# A minibinder for the strands and helices of Hsc66

A phenylalanine projects from an edge strand of Hsc66, an Hsp70-family chaperone, here from Betaproteobacteria. It marks one side of a binding site that extends across neighbouring strands to a helical region. The binder is an 83-residue miniprotein.

Target sequence: MVAGAARIRVTFQVDADGLLAVTAREQTVGVEASIVVKPSYGLSDDEIAGMLKDSMLHVRDDALRRALKESQTDAQRLIEAVRSAIDTDGELLSVEERSRIEHDVSNLQAALLGDNRRQIMLAMDDLEADTKDFAARRMDKSIRRAFSGRHINELDSEVAAARTGEHA

Starting binder: GKVTVTIDIDLKTGDMSVSITNPSKISERILSFIRIVKKIVEKIRGKPNMRLIGVSFNPKKNKLFLAFVDLDDDEIEVFSASN

Co-folded model of the target and the binder:
Amino acid sequence: MVAGAARIRVTFQVDADGLLAVTAREQTVGVEASIVVKPSYGLSDDEIAGMLKDSMLHVRDDALRRALKESQTDAQRLIEAVRSAIDTDGELLSVEERSRIEHDVSNLQAALLGDNRRQIMLAMDDLEADTKDFAARRMDKSIRRAFSGRHINELDSEVAAARTGEHA
Amino acid sequence: GKVTVTIDIDLKTGDMSVSITNPSKISERILSFIRIVKKIVEKIRGKPNMRLIGVSFNPKKNKLFLAFVDLDDDEIEVFSASN
Repeated sequence: MVAGAARIRVTFQVDADGLLAVTAREQTVGVEASIVVKPSYGLSDDEIAGMLKDSMLHVRDDALRRALKESQTDAQRLIEAVRSAIDTDGELLSVEERSRIEHDVSNLQAALLGDNRRQIMLAMDDLEADTKDFAARRMDKSIRRAFSGRHINELDSEVAAARTGEHA
Repeated sequence: GKVTVTIDIDLKTGDMSVSITNPSKISERILSFIRIVKKIVEKIRGKPNMRLIGVSFNPKKNKLFLAFVDLDDDEIEVFSASN
């Protein structure tokens, strides 16, 4: 997934005297983010925001490094998956499609030589977009092979389950 | 006694799921905090590439601050709200 939608959990504890604690945690990739709660007596909103920004510079740098590494890992996995798919099912590609995919892989590998997360993500988007039809043909081929030689009752059960899911 | 409120948030959709350890003790104070979180989420939902890095709270103004890094420009952005 190219755009990383964060999932967060905010937890607070309250008693009769008011708010005791607030924590917040990121849950997007199973790696927790650091959470800081700081008292803010006698400060304006702008002062609180500024102090929070200043105190988070190190945490920001850590978050950016993790995001970059995550993108680099995802890109490498995508390249490996695409190359493996071509090795096994390359006959499903036109000459034009193969040329476009090879260009996208080369562009993504070039982006991986640098540390520009945004450039890596854009190159991944291009490769994913240009392999979308290829992936669909591979899935169709795999499904047809899975149904080859099966008893009719197994096929009927699987088809019924898929149709039931559509109407749920 | 203490009441623990947990809010699970999908920042892409803005969907919130709230759980409370003792629902019979729901108070206006708890509802106010949930509303504050909702206001911040609405400010962020048009910004899909945000990563949470910090939180602060001003108890005198009943105001919550959430700090994010914006992965589009690598800058820290702070969102705040009160009821």

All structures and outcomes here come from a prediction model, and real binding may differ.

The binder's first strand pairs with the target's edge strand, from Ile8 to Val14, and its helix covers target Phe12 and Val14. Its third strand lies between the target's sheet and helices, while its fourth and fifth strands face the helices. All mutations are in the binder. Each mutant is made from and compared with the current lead, initially the starting design.

## The binder's helix and outer strands

K63R/I76R is predicted to be tolerated, and the lead is unchanged. Binder Arg63 keeps the salt bridge that lysine makes with target Asp45. Binder Ile76 rests against target Lys53, Met56, Leu57 and Arg60, whereas Arg76 hydrogen-bonds to the backbone of Lys53. This polar contact may offset the lost packing.

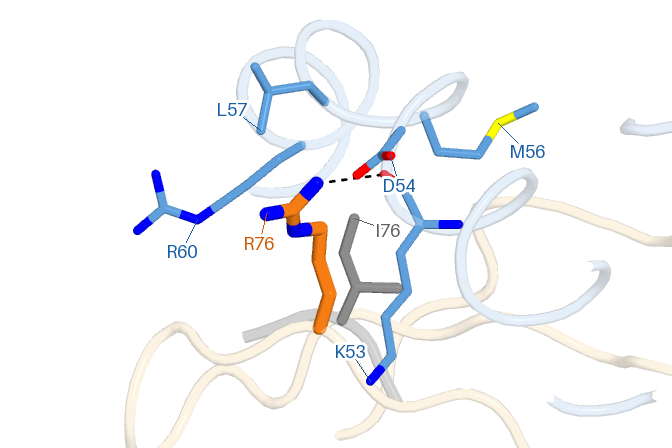
I76R near target Lys53, Met56, Leu57 and Arg60, with the old side chain gray, the new one orange and target residues blue, as in the other close-ups. The close-ups each come from a single predicted structure, whose polar contacts are dashed; the text goes by what most predictions agree on, which may be fewer bonds.

R29H/K63L also ranks level with the lead and is not kept. Binder His29 loses arginine's contacts with target Val14 and Gly18, and Leu63 still touches target Asp45 but cannot form a salt bridge. Neither lost interaction seems essential, although new contacts from binder Ile30 and Phe33 may compensate.

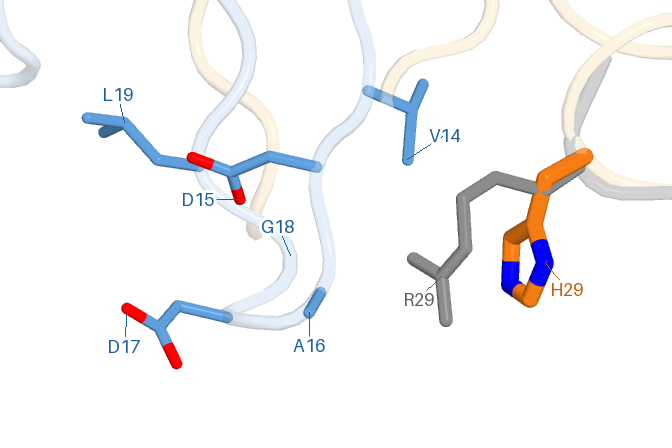
R29H beside the target segment from Val14 to Leu19.

F33G/F65N/I76A is predicted to be damaging. Binder Phe33 covers target Phe12, Val14 and Leu19, Phe65 lies against target Asp45 and Ile48, and Ile76 meets the helical face. All three smaller replacements only graze the target. Less buried nonpolar surface is a likely cause, though the loss cannot be assigned to one position.

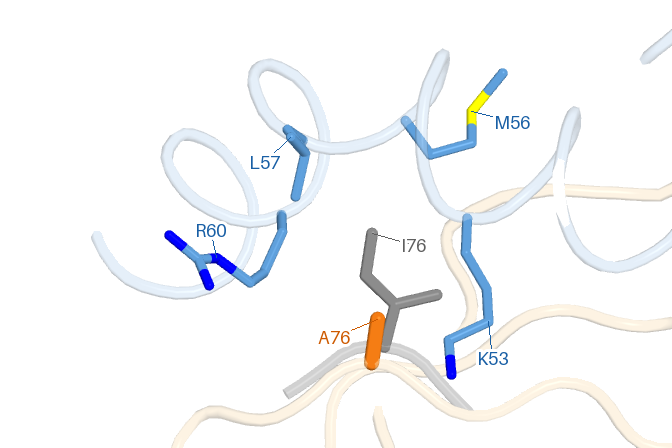
I76A opposite target Lys53, Met56, Leu57 and Arg60.

## The first and third strands

For I7R/R51I/G54H, the predicted effect is negative. Binder Arg7 keeps its backbone hydrogen bond to target Val10 but loses isoleucine's contact with Phe12. Binder Ile51 trades a salt bridge with target Glu26 for contacts with Val29 and Ala63. His54 adds a ring against target Leu52, where glycine has no side chain. Lost packing, lost charge pairing and crowding could each contribute.

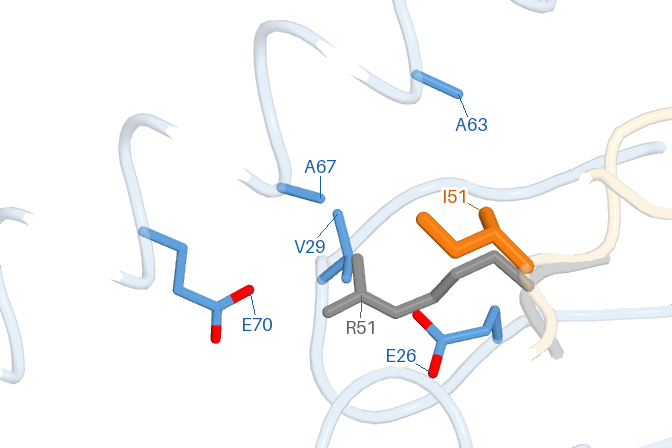
R51I among target Glu26, Val29, Ala63, Ala67 and Glu70.

K2I/V5E/I53F ranks far lower. The model cannot place this binder reliably, so only the old contacts offer clues. Binder Lys2 touches target Leu20, Val5 touches Phe12, and Ile53 fits against Met56, Val59 and Arg60. A carboxylate beside Phe12 or a bulky ring against the helix could plausibly disrupt the fit.

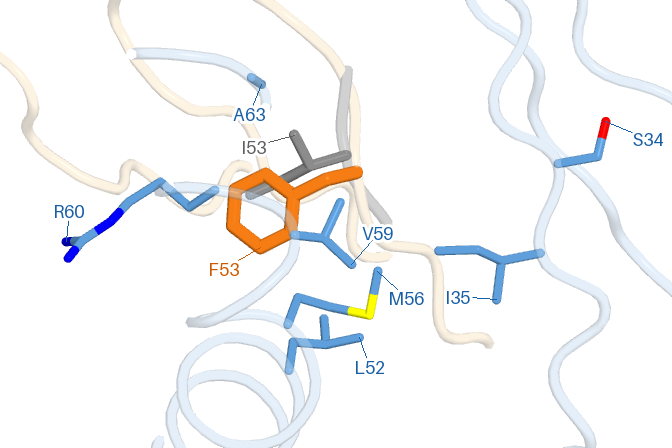
I53F with target Ile35, Leu52, Met56, Val59 and Arg60.

With D8Y/F33L, predicted binding is essentially unchanged, and the lead stays. Binder Tyr8 leans against target Arg9 in place of aspartate's salt bridge. Leu33 retains the contact with target Phe12 but no longer reaches Val14 or Leu19. An aromatic ring therefore appears dispensable at 33, perhaps because leucine still provides nonpolar cover.

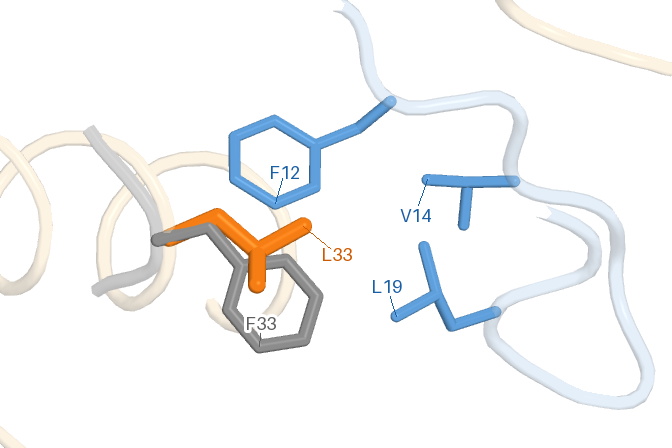
F33L next to target Phe12, Val14 and Leu19.

## The surfaces facing the target's helices

L11I/S56E is predicted to be advantageous and becomes the current lead. Binder Ile11, in the loop after the first strand, preserves leucine's contacts with target Ala6 and Ile8. On the third strand, Ser56 touches target Leu52, while the longer Glu56 also reaches Ile48. Its methylene groups may supply useful packing, but the two mutations are not tested separately.

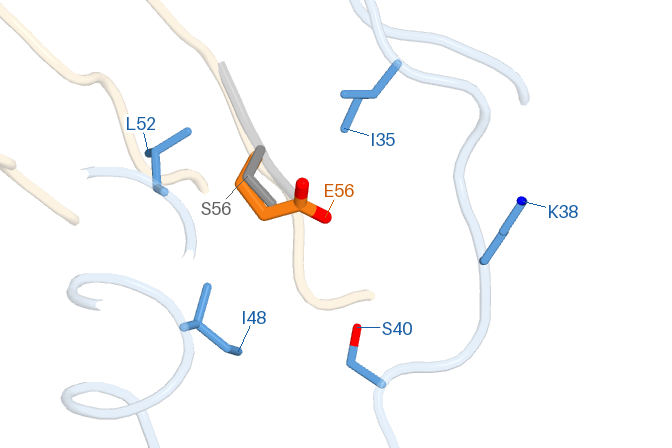
S56E near target Lys38, Ser40, Ile48 and Leu52.

I11L/V55T is expected to be a weaker binder. Restoring leucine at binder position 11 leaves that residue's contacts unchanged. Binder Val55 nestles among target Val22, Ala24, Ala33, Ser34 and Ile35, but Thr55 keeps only Ile35. Threonine has nearly the shape of valine, so its hydroxyl may be the difficulty in this largely nonpolar pocket. The reversion at 11 could also contribute.

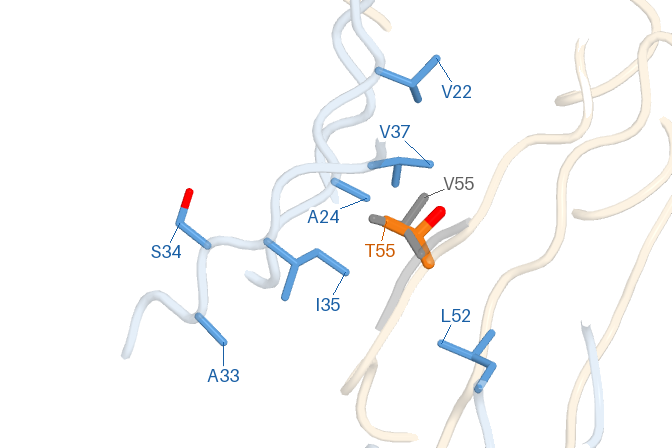
V55T among target Val22, Ala24, Ala33, Ser34 and Ile35.

Predicted binding is weaker for E56R/I76L. Binder Arg56 still contacts target Ile48 and Leu52 and adds a hydrogen bond to Ser55. Leu76 keeps only target Met56 from the patch that isoleucine covers. The charge reversal or the poorer packing may be responsible, and the added hydrogen bond does not rescue the mutant.

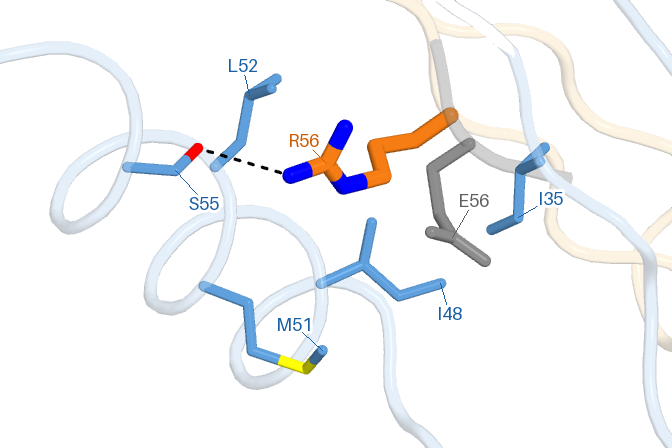
E56R beside target Ile48, Leu52 and Ser55.

A67D/L71F is predicted to be severely damaging. In the lead, binder Ala67 sits against target Leu52, and Leu71 touches target Ala67 and makes backbone hydrogen bonds with Arg117 and Arg118. Neither replacement holds a contact, and the binder settles in a different position. Burying aspartate against leucine would be costly, which may explain the displacement, though the larger Phe71 could share the blame.

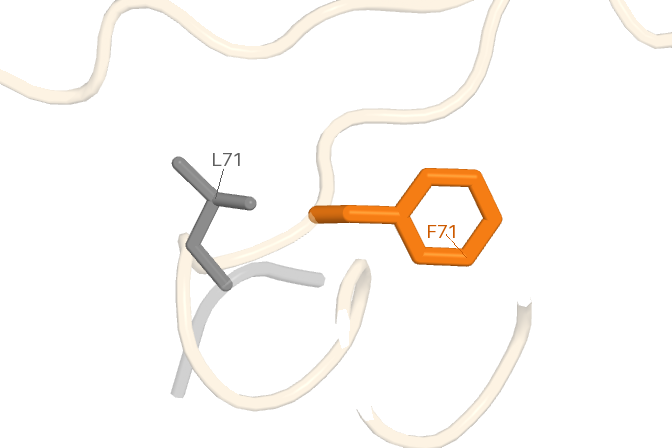
L71F with the old binder superimposed on the new pose, where no target residue is near enough to be drawn.

I53L/D74E ranks higher and takes over as the current lead. Binder Leu53 keeps target Met56, Val59 and Arg60 but gives up Val31. Glu74 maintains aspartate's contacts with target Arg60 and Leu64 while losing its salt bridge to Arg118. Nearby, binder Leu52 gains a backbone hydrogen bond with target Glu26. With several interactions lost, the contacts do not readily explain the gain.

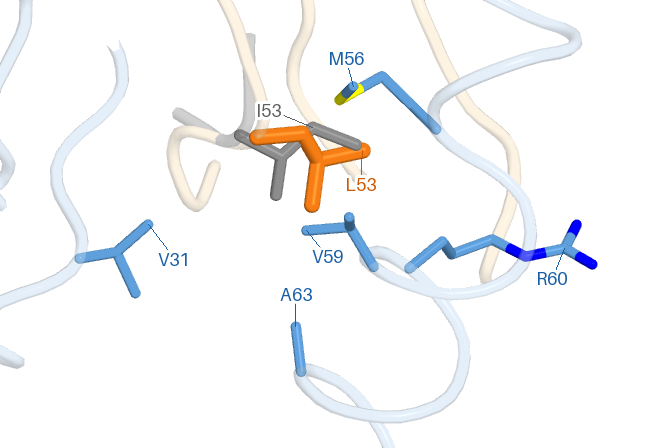
I53L near target Val31, Met56, Val59 and Arg60.

## Around target Phe12, Ile48 and Met56

The predicted effect of V5I/L53V is negative. Binder Ile5 adds side-chain contact with target Phe12, which valine no longer makes in the current lead. The shorter Val53 still touches target Met56 and Val59 but falls short of Arg60. Underfilling this site may outweigh the added contact, although isoleucine might itself fit poorly at 5.

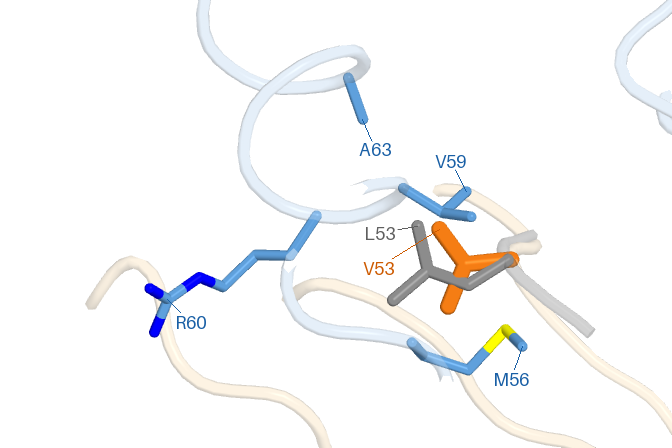
L53V facing target Met56, Val59, Arg60 and Ala63.

D10T/E56R/V78T ranks lower. Binder Thr10 loses aspartate's salt bridge with target Arg7, and Thr78 loses valine's contacts with target Ala49, Leu52 and Lys53. Arg56 again preserves the packing against target Ile48 and Leu52. Both mutants containing E56R fall behind, but each also sheds contacts elsewhere, so the case against arginine is only suggestive.

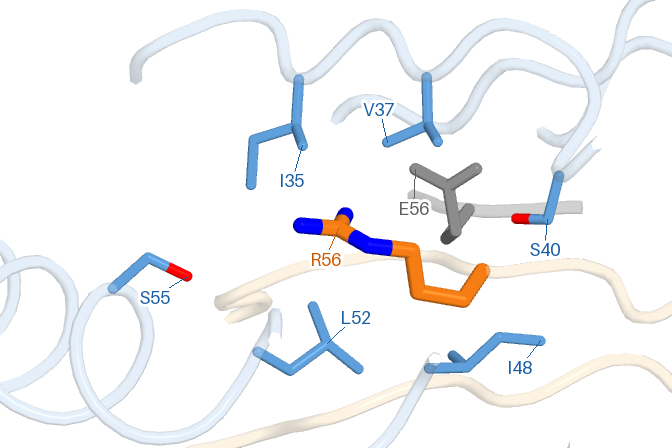
E56R with target Ser40, Ile48, Leu52 and Ser55.

V5L/T21S/N58D is expected to be a stronger binder and is adopted as the current lead. Binder Leu5 reaches target Phe12 while preserving the strand pairing. Position 21 has no lasting target contact as either threonine or serine. Binder Asp58 keeps asparagine's contact with target Ile48 and adds a hydrogen bond to Ser40, despite lying near the similarly charged Asp45. The new packing and hydrogen bond are both plausible sources of the gain.

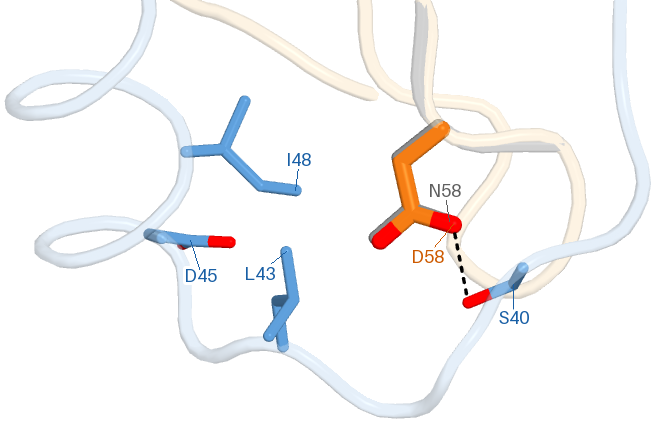
N58D among target Ser40, Leu43, Asp45 and Ile48.

## The binder's loops and third strand

K2T/K12E/I26V is predicted to be tolerated and does not replace the lead. Binder Thr2 touches target Gln13 as lysine does, Glu12 merely brushes target Ala5, and position 26 stays out of contact. These loop positions bury little against the target, which probably explains their tolerance.

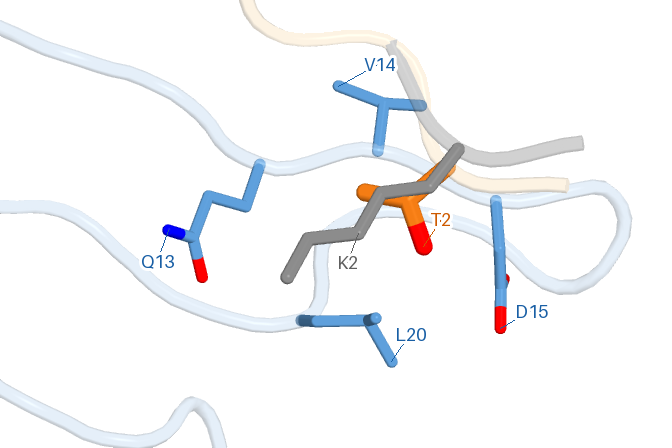
K2T close to target Gln13, Val14, Asp15 and Leu20.

For L53I/V55F, predicted binding is weaker. Binder Ile53 touches the same target residues as leucine. Phe55 keeps target Val22 and Ile35 but exchanges Ala33 and Ser34 for Thr23 and Ala24, and the binder's helix loses contact with target Val14. The ring may be too large for the pocket, although reversing part of an earlier gain at 53 could also matter.

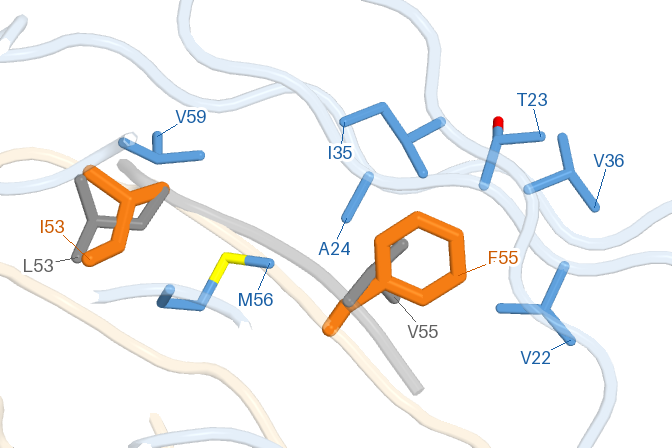
V55F and L53I with target Val22, Thr23, Ala24, Ile35, Met56 and Val59.

I11V/G54K ranks far lower. Binder Val11 retains target Ile8 and adds Ala6. Gly54 lies close to target Ala33, Leu52 and Met56 while hardly touching them, and Lys54 presses against the latter two. A long, charged side chain probably suits this narrow, nonpolar space poorly. The earlier His54 mutant fits that reading, though neither mutation is tested alone.

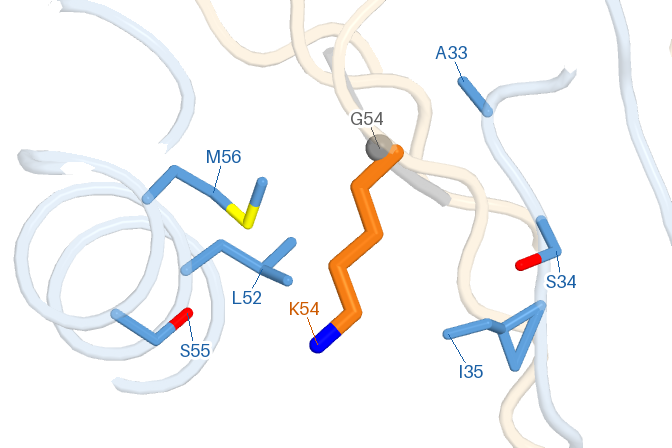
G54K between target Ala33, Ile35, Leu52 and Met56.

## What the target asks of a binder

The best design overall carries V5L/L11I/T21S/I53L/S56E/N58D/D74E. It ranks far above the starting design, and its interface is predicted with confidence.

Final binder: GKVTLTIDIDIKTGDMSVSISNPSKISERILSFIRIVKKIVEKIRGKPNMRLLGVEFDPKKNKLFLAFVDLDDEEIEVFSASN

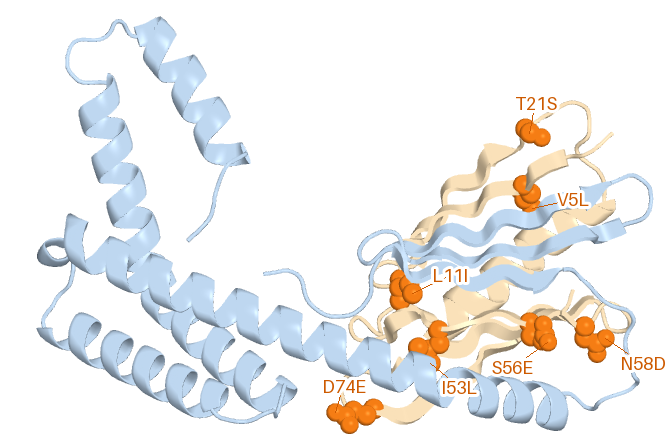
The final complex, with the target pale blue, the binder pale orange and side chains that differ from the start as orange spheres.

The predictions favor a binder that pairs backbone to backbone with the target's edge strand and covers target Phe12 with nonpolar side chains, here Leu5, Phe33 and Val37. Leucine is tolerated at 33. Binder Ile11 covers target Ile8 at the strand's other end.

On the third strand, they favor a close fit: leucine at 53 against target Met56, Val59 and Arg60, glycine at 54, and valine at 55 in the pocket by target Val22 and Ile35. Binder Glu56 and Asp58 lie against target Ile48, with Asp58 also hydrogen-bonding to Ser40. Binder Phe65, Ala67, Leu71, Ile76 and Val78 complete the packing against the helices, although arginine is tolerated at 76.

Salt bridges from binder Asp10 to target Arg7 and from binder Arg51 to target Glu26 seem worth keeping, while positions 2, 8, 12, 26, 29 and 63 accept change. Because every mutant combines mutations, the warnings remain inferences. The predictions favor avoiding charge at 5, 7 and 67, side chains at 54, aromatic rings at 53 and 55, threonine at 55 and 78, and the combined loss of large nonpolar side chains at 33, 65 and 76.